The binder, a nanobody, covered a patch on PhoB, an OmpR-family phosphate regulon response regulator from Mucilaginibacter. The patch consisted of a helix, acidic at its start and hydrophobic further along, and the loops beside it. All structures and outcomes here came from computational prediction, and no binding was tested experimentally.

Target sequence: MPAHDHKILIVDDDPDILELLTYILAAEGYQVVSSTNGKETDSLHEILPDLVLLDLRMNGAAQAGAKICLKLKTQANTKSLPVILISAEPDIESIAKYCYADDYISKPFNIHDFLSKVRTNLYDRKSNGGTP

Starting nanobody: QVQLQESGGGLVQSGGSLRLSCAASRNADSFFINGWYRQAPGNQRELVASIFQFAGSRYVDSVKGRFTISRDIAENTVYLQMNSLNPEDTAVYYCKGIEFEGGWILDYWGKGTQVTVSS

Here is the predicted structure of the unmutated complex.
């Protein structure tokens, strides 16, 4: 199993999805911090994630993730942090463009596509400085 | 497609017990996670209990020691045994399943069953 130094913050109000994705990402060697309500996005200076997986719906608010993503992407200290949106909304591509997300994943999703997008946004972008 | 069907809800006096059942339209051992959620009027749906194939059972604090989630693979059914019920447990209870199929992560919800606990 490869050793990864990268830390991923997952934000999703579904605790079962969080547990499953945490299990999958940890098995790939990532360090995972999870959040059901997005409050951890106010503590990024302490968490220091390398990537954020961000669900659009949180606690009944259908576009809460888009607001968080837009905030992160318009602030100088966080705009270079990769953000992948996750959603069952049919217009996820348009929402991702609106809030300047780096990528998006439609629900339901394939695990190989999910892991590939995580790897691409951590390693294959120029902002990451290299490949693993 | 998987369909989930809850049963076993109803009216019960405080202190009583109910057993909720959730039958899957196909083999329940294909689910990595099975769960029970509930929603009282005016509230958001909340986790009650879940069972993860690789890590065991999890419960919200308000039901620990009173509720038990289990699976019967042969009957293709997930159960929630609810003991020492109180009026705060009154809600619509929903069954949930999460599976992998062909590499896909898929989730399914039942239509819900009403549980009413009278004082």

Residues are numbered sequentially along each chain, not by an antibody scheme. In the starting model, the target's Asp14 and Asp16 formed hydrogen bonds with the binder's Tyr37 and salt bridges with its Lys96, while binder Ser50 also bonded to Asp16. CDR2 lay against target Glu19, Leu20 and Tyr23. CDR3 reached from the helix to target Pro108 through Ile111, where the two backbones paired. This design was the first baseline, the best design so far, on which each variant was built and against which it was compared.

The first variant combined A28D in CDR1 with Q53R in CDR2. Neither Ala28 nor Gln53 had been in steady contact with the target. The calculation strongly disfavored the pair and gave no reliable binding pose. The contacts did not explain this, although new charges outside an interface can alter how loops are held.

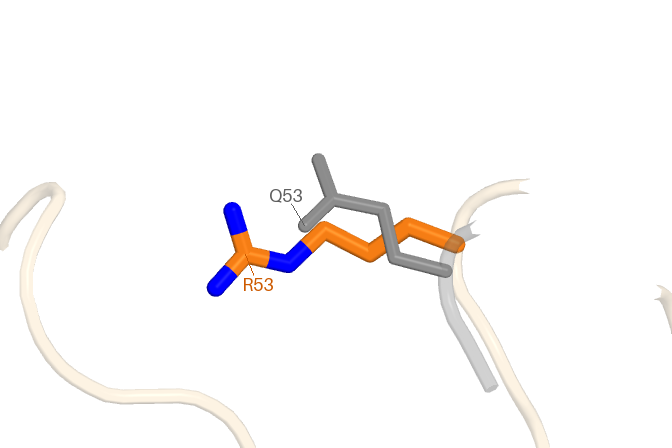
Q53R laid onto the earlier design's pose, with no target residue near enough to draw; close-ups show the old side chain in gray, the new one in orange and target residues in blue. Dashes in these pictures mark polar contacts in a single prediction; a bond that most other predictions lack is treated as absent in the text.

F54L and G103E came next. In CDR2, Phe54 had rested on target Tyr23, and in CDR3, Gly103 had made a backbone hydrogen bond with target Ile111. This variant was inferior by the score, and its placement was uncertain. Losing an aromatic contact or adding a carboxylate near a hydrophobic residue could each have been responsible.

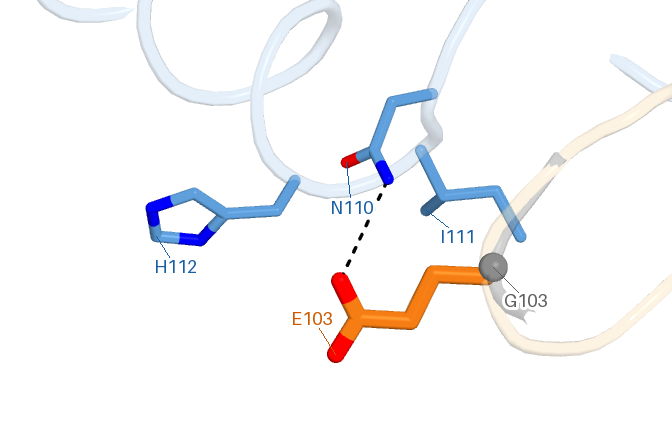
G103E beside target Asn110, Ile111 and His112.

F54M, made alone, replaced the same ring against target Tyr23 with a flexible chain. The calculation disfavored it and could not settle on a pose. On this baseline, at least, methionine seemed a poor substitute for a flat ring against tyrosine.

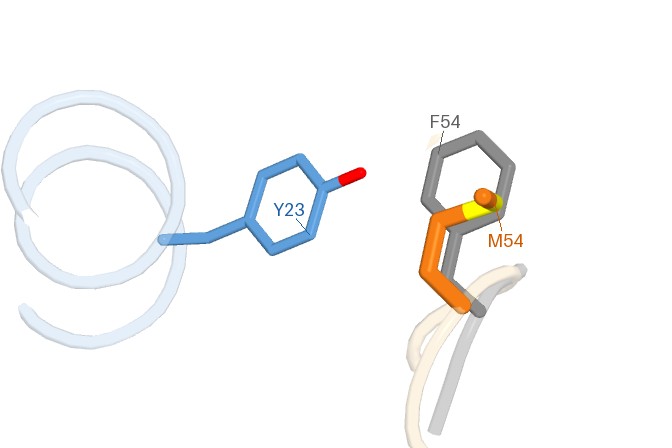
F54M with target Tyr23.

Another single mutation, W104V, changed the CDR3 tryptophan that lay across target Pro108, Phe109 and Asn110. The result was inferior by the score, with no dependable model of the complex. Valine was probably too small to cover the stretch of loop that the indole had spanned.

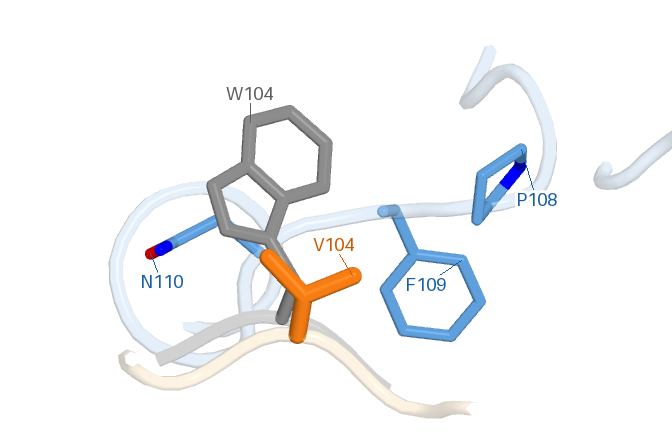
W104V against target Pro108, Phe109 and Asn110.

R58K was then paired with G103F. Arg58 in CDR2 had touched target Pro15 and formed salt bridges with Asp16 and Glu19, while Gly103 had bonded to the backbone of target Ile111. The variant was disfavored by the calculation, and its docking was unresolved. Lysine keeps the charge but lacks arginine's broad hydrogen-bonding group, a possible cost that could not be separated from that of the added ring.

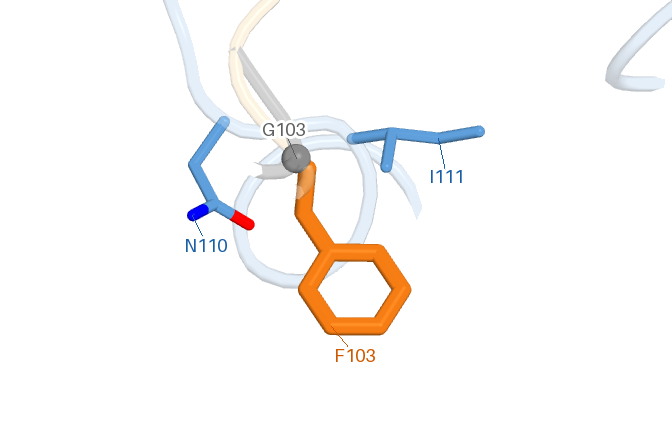
G103F near target Asn110 and Ile111.

I33V shortened a CDR1 residue that touched target Asp16. With it came I105F, at a CDR3 position that packed against target Leu20 and Phe109 and paired with the backbone of the latter. By the score the combination was inferior, and no trustworthy pose emerged. A rigid ring at 105 may have crowded the hydrophobic groove between helix and loop.

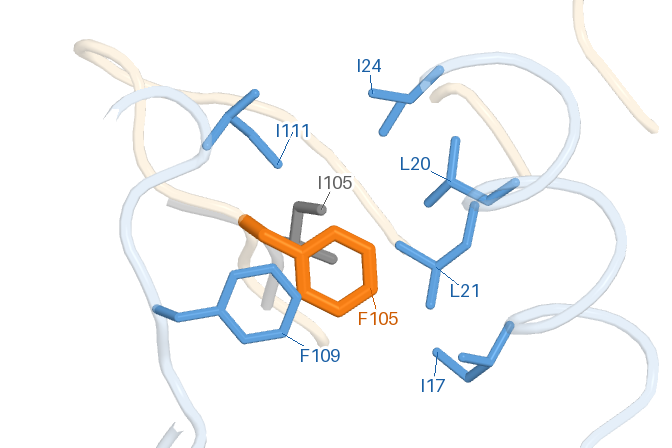
I105F among target Ile17, Leu20, Leu21, Ile24, Phe109 and Ile111.

W104Y and I105W changed adjacent CDR3 residues, the first of which had covered target Pro108 to Asn110 and the second Leu20 and Phe109. The calculation disfavored this variant by a wide margin, leaving its position on the target in doubt. Excess bulk at 105 was again a plausible cause, though the smaller ring at 104 may have contributed.

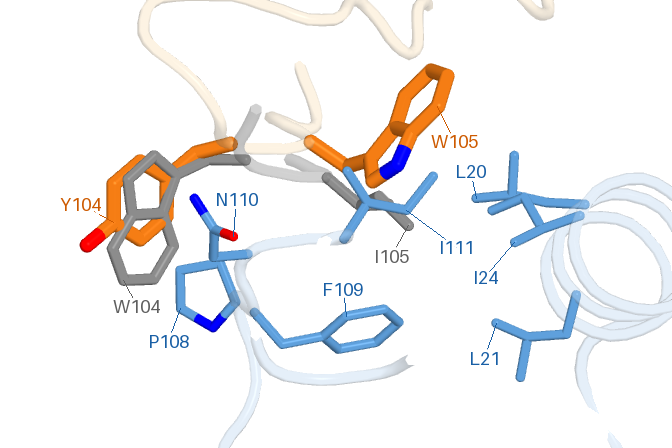
W104Y and I105W with target Leu20, Ile24 and the Pro108 to Ile111 segment.

F100I was made alone, at a CDR3 phenylalanine that had contacted Leu20 and Ile24 on the target helix. It was far superior by the score and became the baseline. Ile100 packed against target Ile111 instead, as binder Ile105 now also did, and binder Phe32 gained contacts with target Leu20 and Tyr23. Removing the ring apparently let the neighboring side chains settle more closely onto the hydrophobic surface.

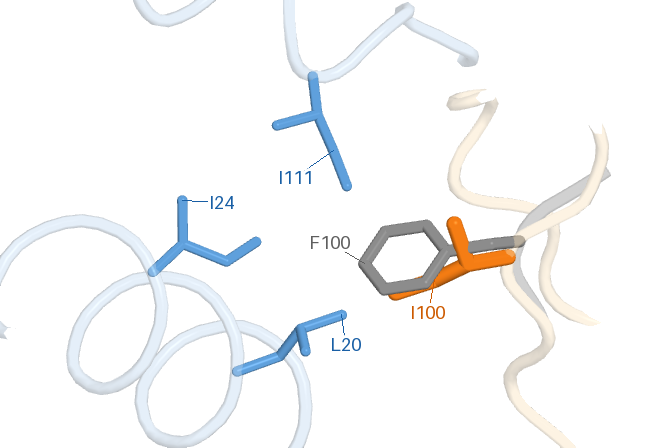
F100I with target Leu20, Ile24 and Ile111.

The next variant carried K96T and I105D, both in CDR3. Lys96 had formed salt bridges with target Asp14 and Asp16, and Ile105 had sat among target Leu20, Phe109 and Ile111. It was heavily disfavored by the calculation, and no convincing pose was found. Either mutation could account for this, since one removed a counter-charge from the acidic site and the other put a carboxylate in a hydrophobic one.

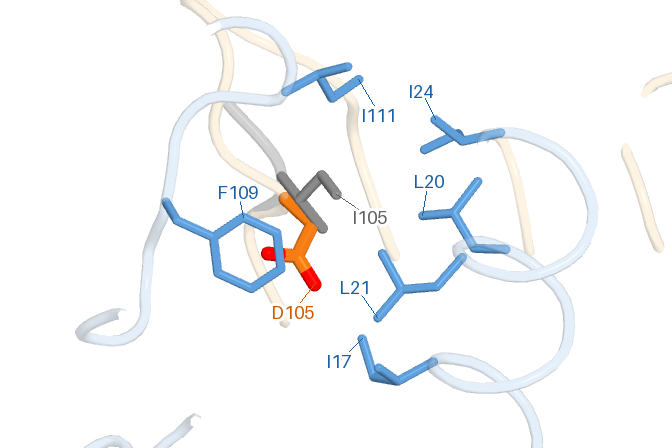
I105D laid onto the earlier design's pose, among target Ile17, Leu20, Leu21, Ile24, Phe109 and Ile111.

I33V returned, this time with D107E in CDR3. Ile33 had touched target Asp16, and the binder's Asp107 had been close to the like charge of target Asp14. The calculation favored the pair, and both mutations were carried forward. Val33 still touched Asp16, while Glu107 remained near Asp14 but also packed against target Ile17. Elsewhere, binder Phe52 lost target Tyr23 and binder Arg58 lost target Pro15. The extra methylene of glutamate may have supplied useful packing, but its effect was not isolated.

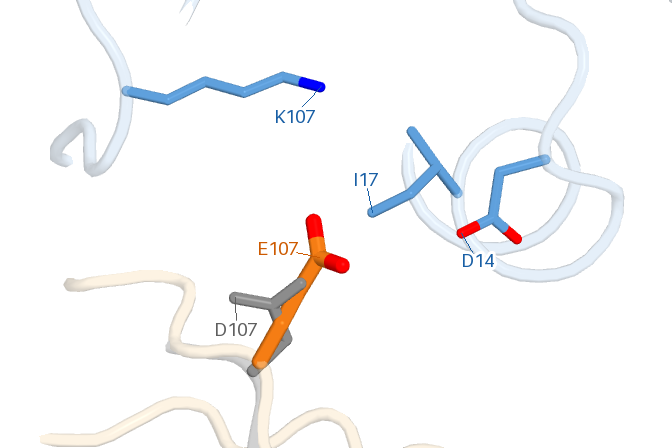
D107E with the target's Asp14, Ile17 and Lys107.

I98Y and I105L followed in CDR3. Ile98 had lain on target Asp16 and Ile17, and Ile105 on target Leu20, Phe109 and Ile111. The variant proved inferior by the score. Tyr98 hydrogen-bonded to target Asp14 and spread over Asp16, Ile17 and Leu20. Leu105 kept the backbone pairing but traded Ile111 for Ile17, which binder Glu107 no longer touched. The added contacts brought no net benefit, perhaps because the tyrosine crowded its neighbors beside the acidic site.

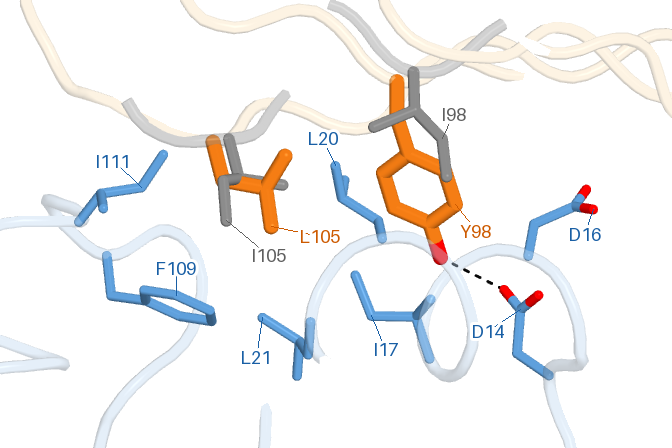
I98Y and I105L with target Asp14, Asp16, Ile17, Leu20, Phe109 and Ile111.

F32L altered the CDR1 ring that touched target Leu20 and Tyr23, and I98P the residue over target Asp16 and Ile17. Together they were far inferior by the score. Leu32 reached only Leu20, and Pro98 touched Asp16 and Leu20 but not Ile17. Binder Phe52 regained Tyr23, but the hydrogen bonds from binder Ser50 to target Asp16 and from binder Gln44 to target Asn59 disappeared. Proline may have distorted the base of CDR3 and shifted the binder, though F32L could have shared the blame.

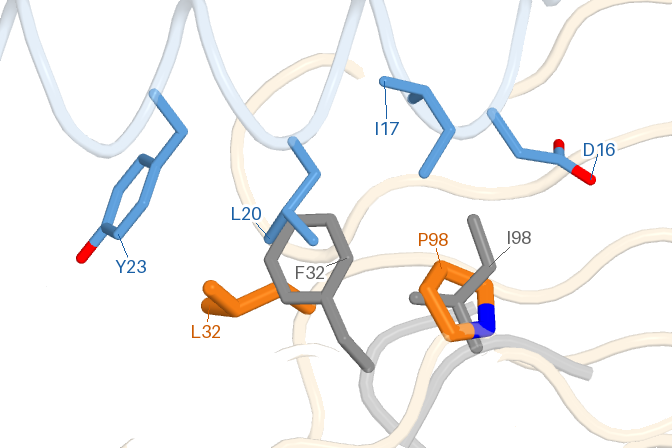
F32L and I98P with target Asp16, Ile17, Leu20 and Tyr23.

V33E and E107A in effect moved a negative charge within the binder. Val33 had touched target Asp16, and Glu107 had rested on target Ile17 near Asp14. The calculation disfavored this strongly. Glu33 pressed a like charge against Asp16, and Ala107 made no lasting contact. Binder Tyr37 lost its hydrogen bond to Asp14, and binder Gln44 left target Asn59. Repulsion at Asp16 and the lost packing on Ile17 were both likely costs.

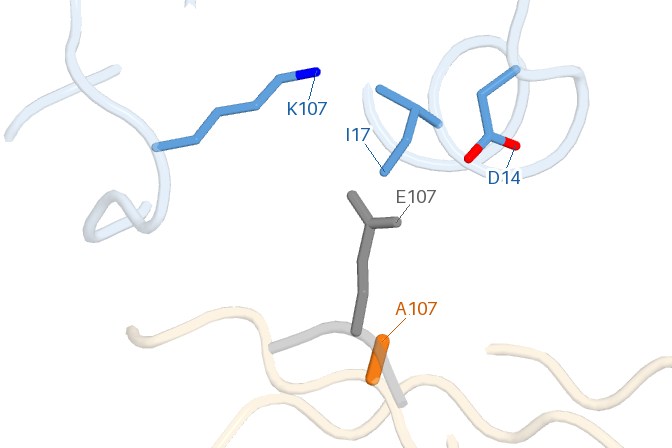
E107A with the target's Asp14, Ile17 and Lys107.

F54V was combined with G103Y. By then Phe54 only grazed target Tyr23, while Gly103 still bonded to the backbone of target Ile111. The score was essentially unchanged, and the baseline was retained. Val54 had no steady contact, Tyr103 kept the backbone bond and added packing on target His112, and binder Arg58 returned to target Pro15. Position 103 could therefore hold a large side chain in this setting, and its new contact may have offset a small loss at 54.

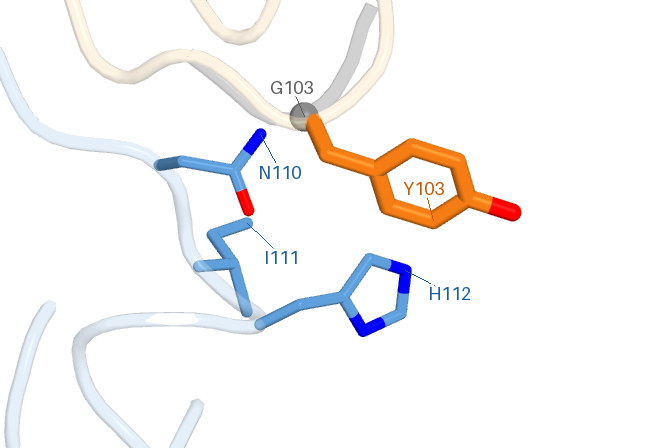
G103Y with target Asn110, Ile111 and His112.

F52I in CDR2 was tried with I105L. Phe52 had been touching target Glu19, and Ile105 target Leu20, Phe109 and Ile111. This variant was superior by the score and took over as the baseline. Ile52 kept Glu19, and Leu105 kept Leu20, Phe109 and the backbone pairing while losing Ile111. Binder Phe54 gained target Leu20, and binder Arg58 regained target Pro15. A smaller residue at 52 may have let CDR2 sit closer to the helix. Leucine was evidently acceptable at 105, which pointed toward Tyr98 as the earlier liability.

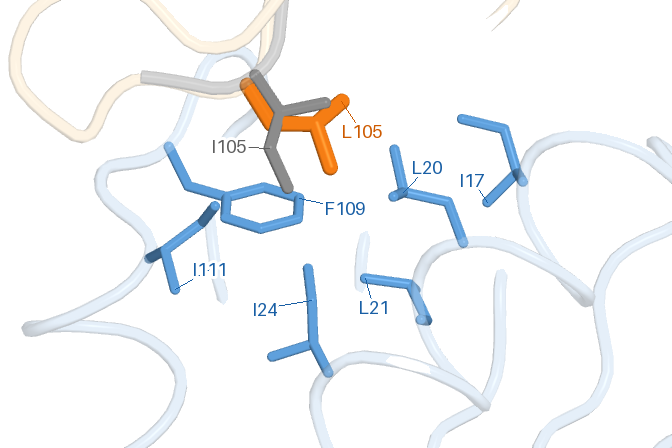
I105L among target Ile17, Leu20, Leu21, Ile24, Phe109 and Ile111.

F32E and N34L changed CDR1 residues, neither of which held a steady contact with the target in this baseline. The calculation favored the variant, and both mutations were kept. Glu32 packed against target Leu20, presumably through its methylenes, while Leu34 made no steady contact. Binder Leu105 gained target Ile111, and binder Arg58 lost both Pro15 and its salt bridge to Asp16. These contacts did not clearly explain the gain, which may have come from how CDR1 supported the other loops.

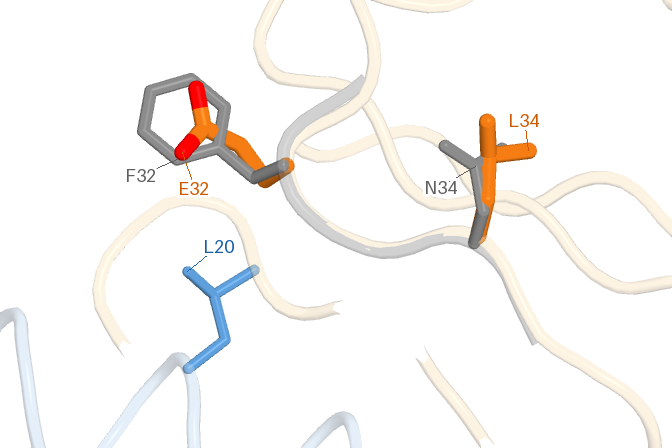
F32E and N34L, with target Leu20.

That variant was the best overall. It carried F32E, I33V, N34L, F52I, F100I, I105L and D107E, was far superior to the start by the score, and had a confidently predicted interface.

Final nanobody: QVQLQESGGGLVQSGGSLRLSCAASRNADSFEVLGWYRQAPGNQRELVASIIQFAGSRYVDSVKGRFTISRDIAENTVYLQMNSLNPEDTAVYYCKGIEIEGGWLLEYWGKGTQVTVSS

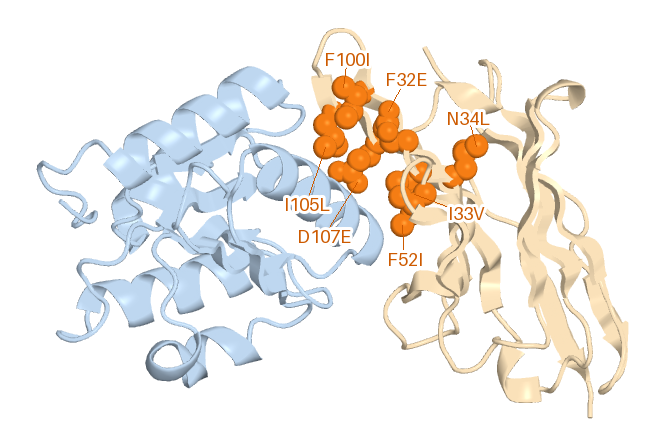
The whole final complex, with the target in pale blue, the binder in pale orange and the side chains that differ from the start as orange spheres.

Taken together, the predictions favored a binder that met the target's Asp14 and Asp16 with hydrogen-bond donors and a positive charge, here Tyr37, Ser50 and Lys96, with small nonpolar Val33 and aliphatic Ile98 alongside. Binder Glu107 was accepted near Asp14, perhaps because it also reached target Ile17. On the hydrophobic surface of target Leu20, Phe109 and Ile111, they favored medium aliphatic side chains: isoleucine at binder position 100, the only gain traced to a single mutation, and leucine or isoleucine at 105. The CDR3 backbone stayed paired with target Phe109 and Ile111, with the broad ring of binder Trp104 over Pro108 to Asn110. In CDR2, Ile52 and Phe54 covered target Glu19, Leu20 and Tyr23.

The predictions argued against valine at binder position 104 and, on the starting design, methionine at 54. Less certainly, since these mutations came in pairs, they argued against a ring or an acid at 105, tyrosine or proline at 98, an acid at 33 facing target Asp16, removal of Lys96, and new charges at 28 and 53.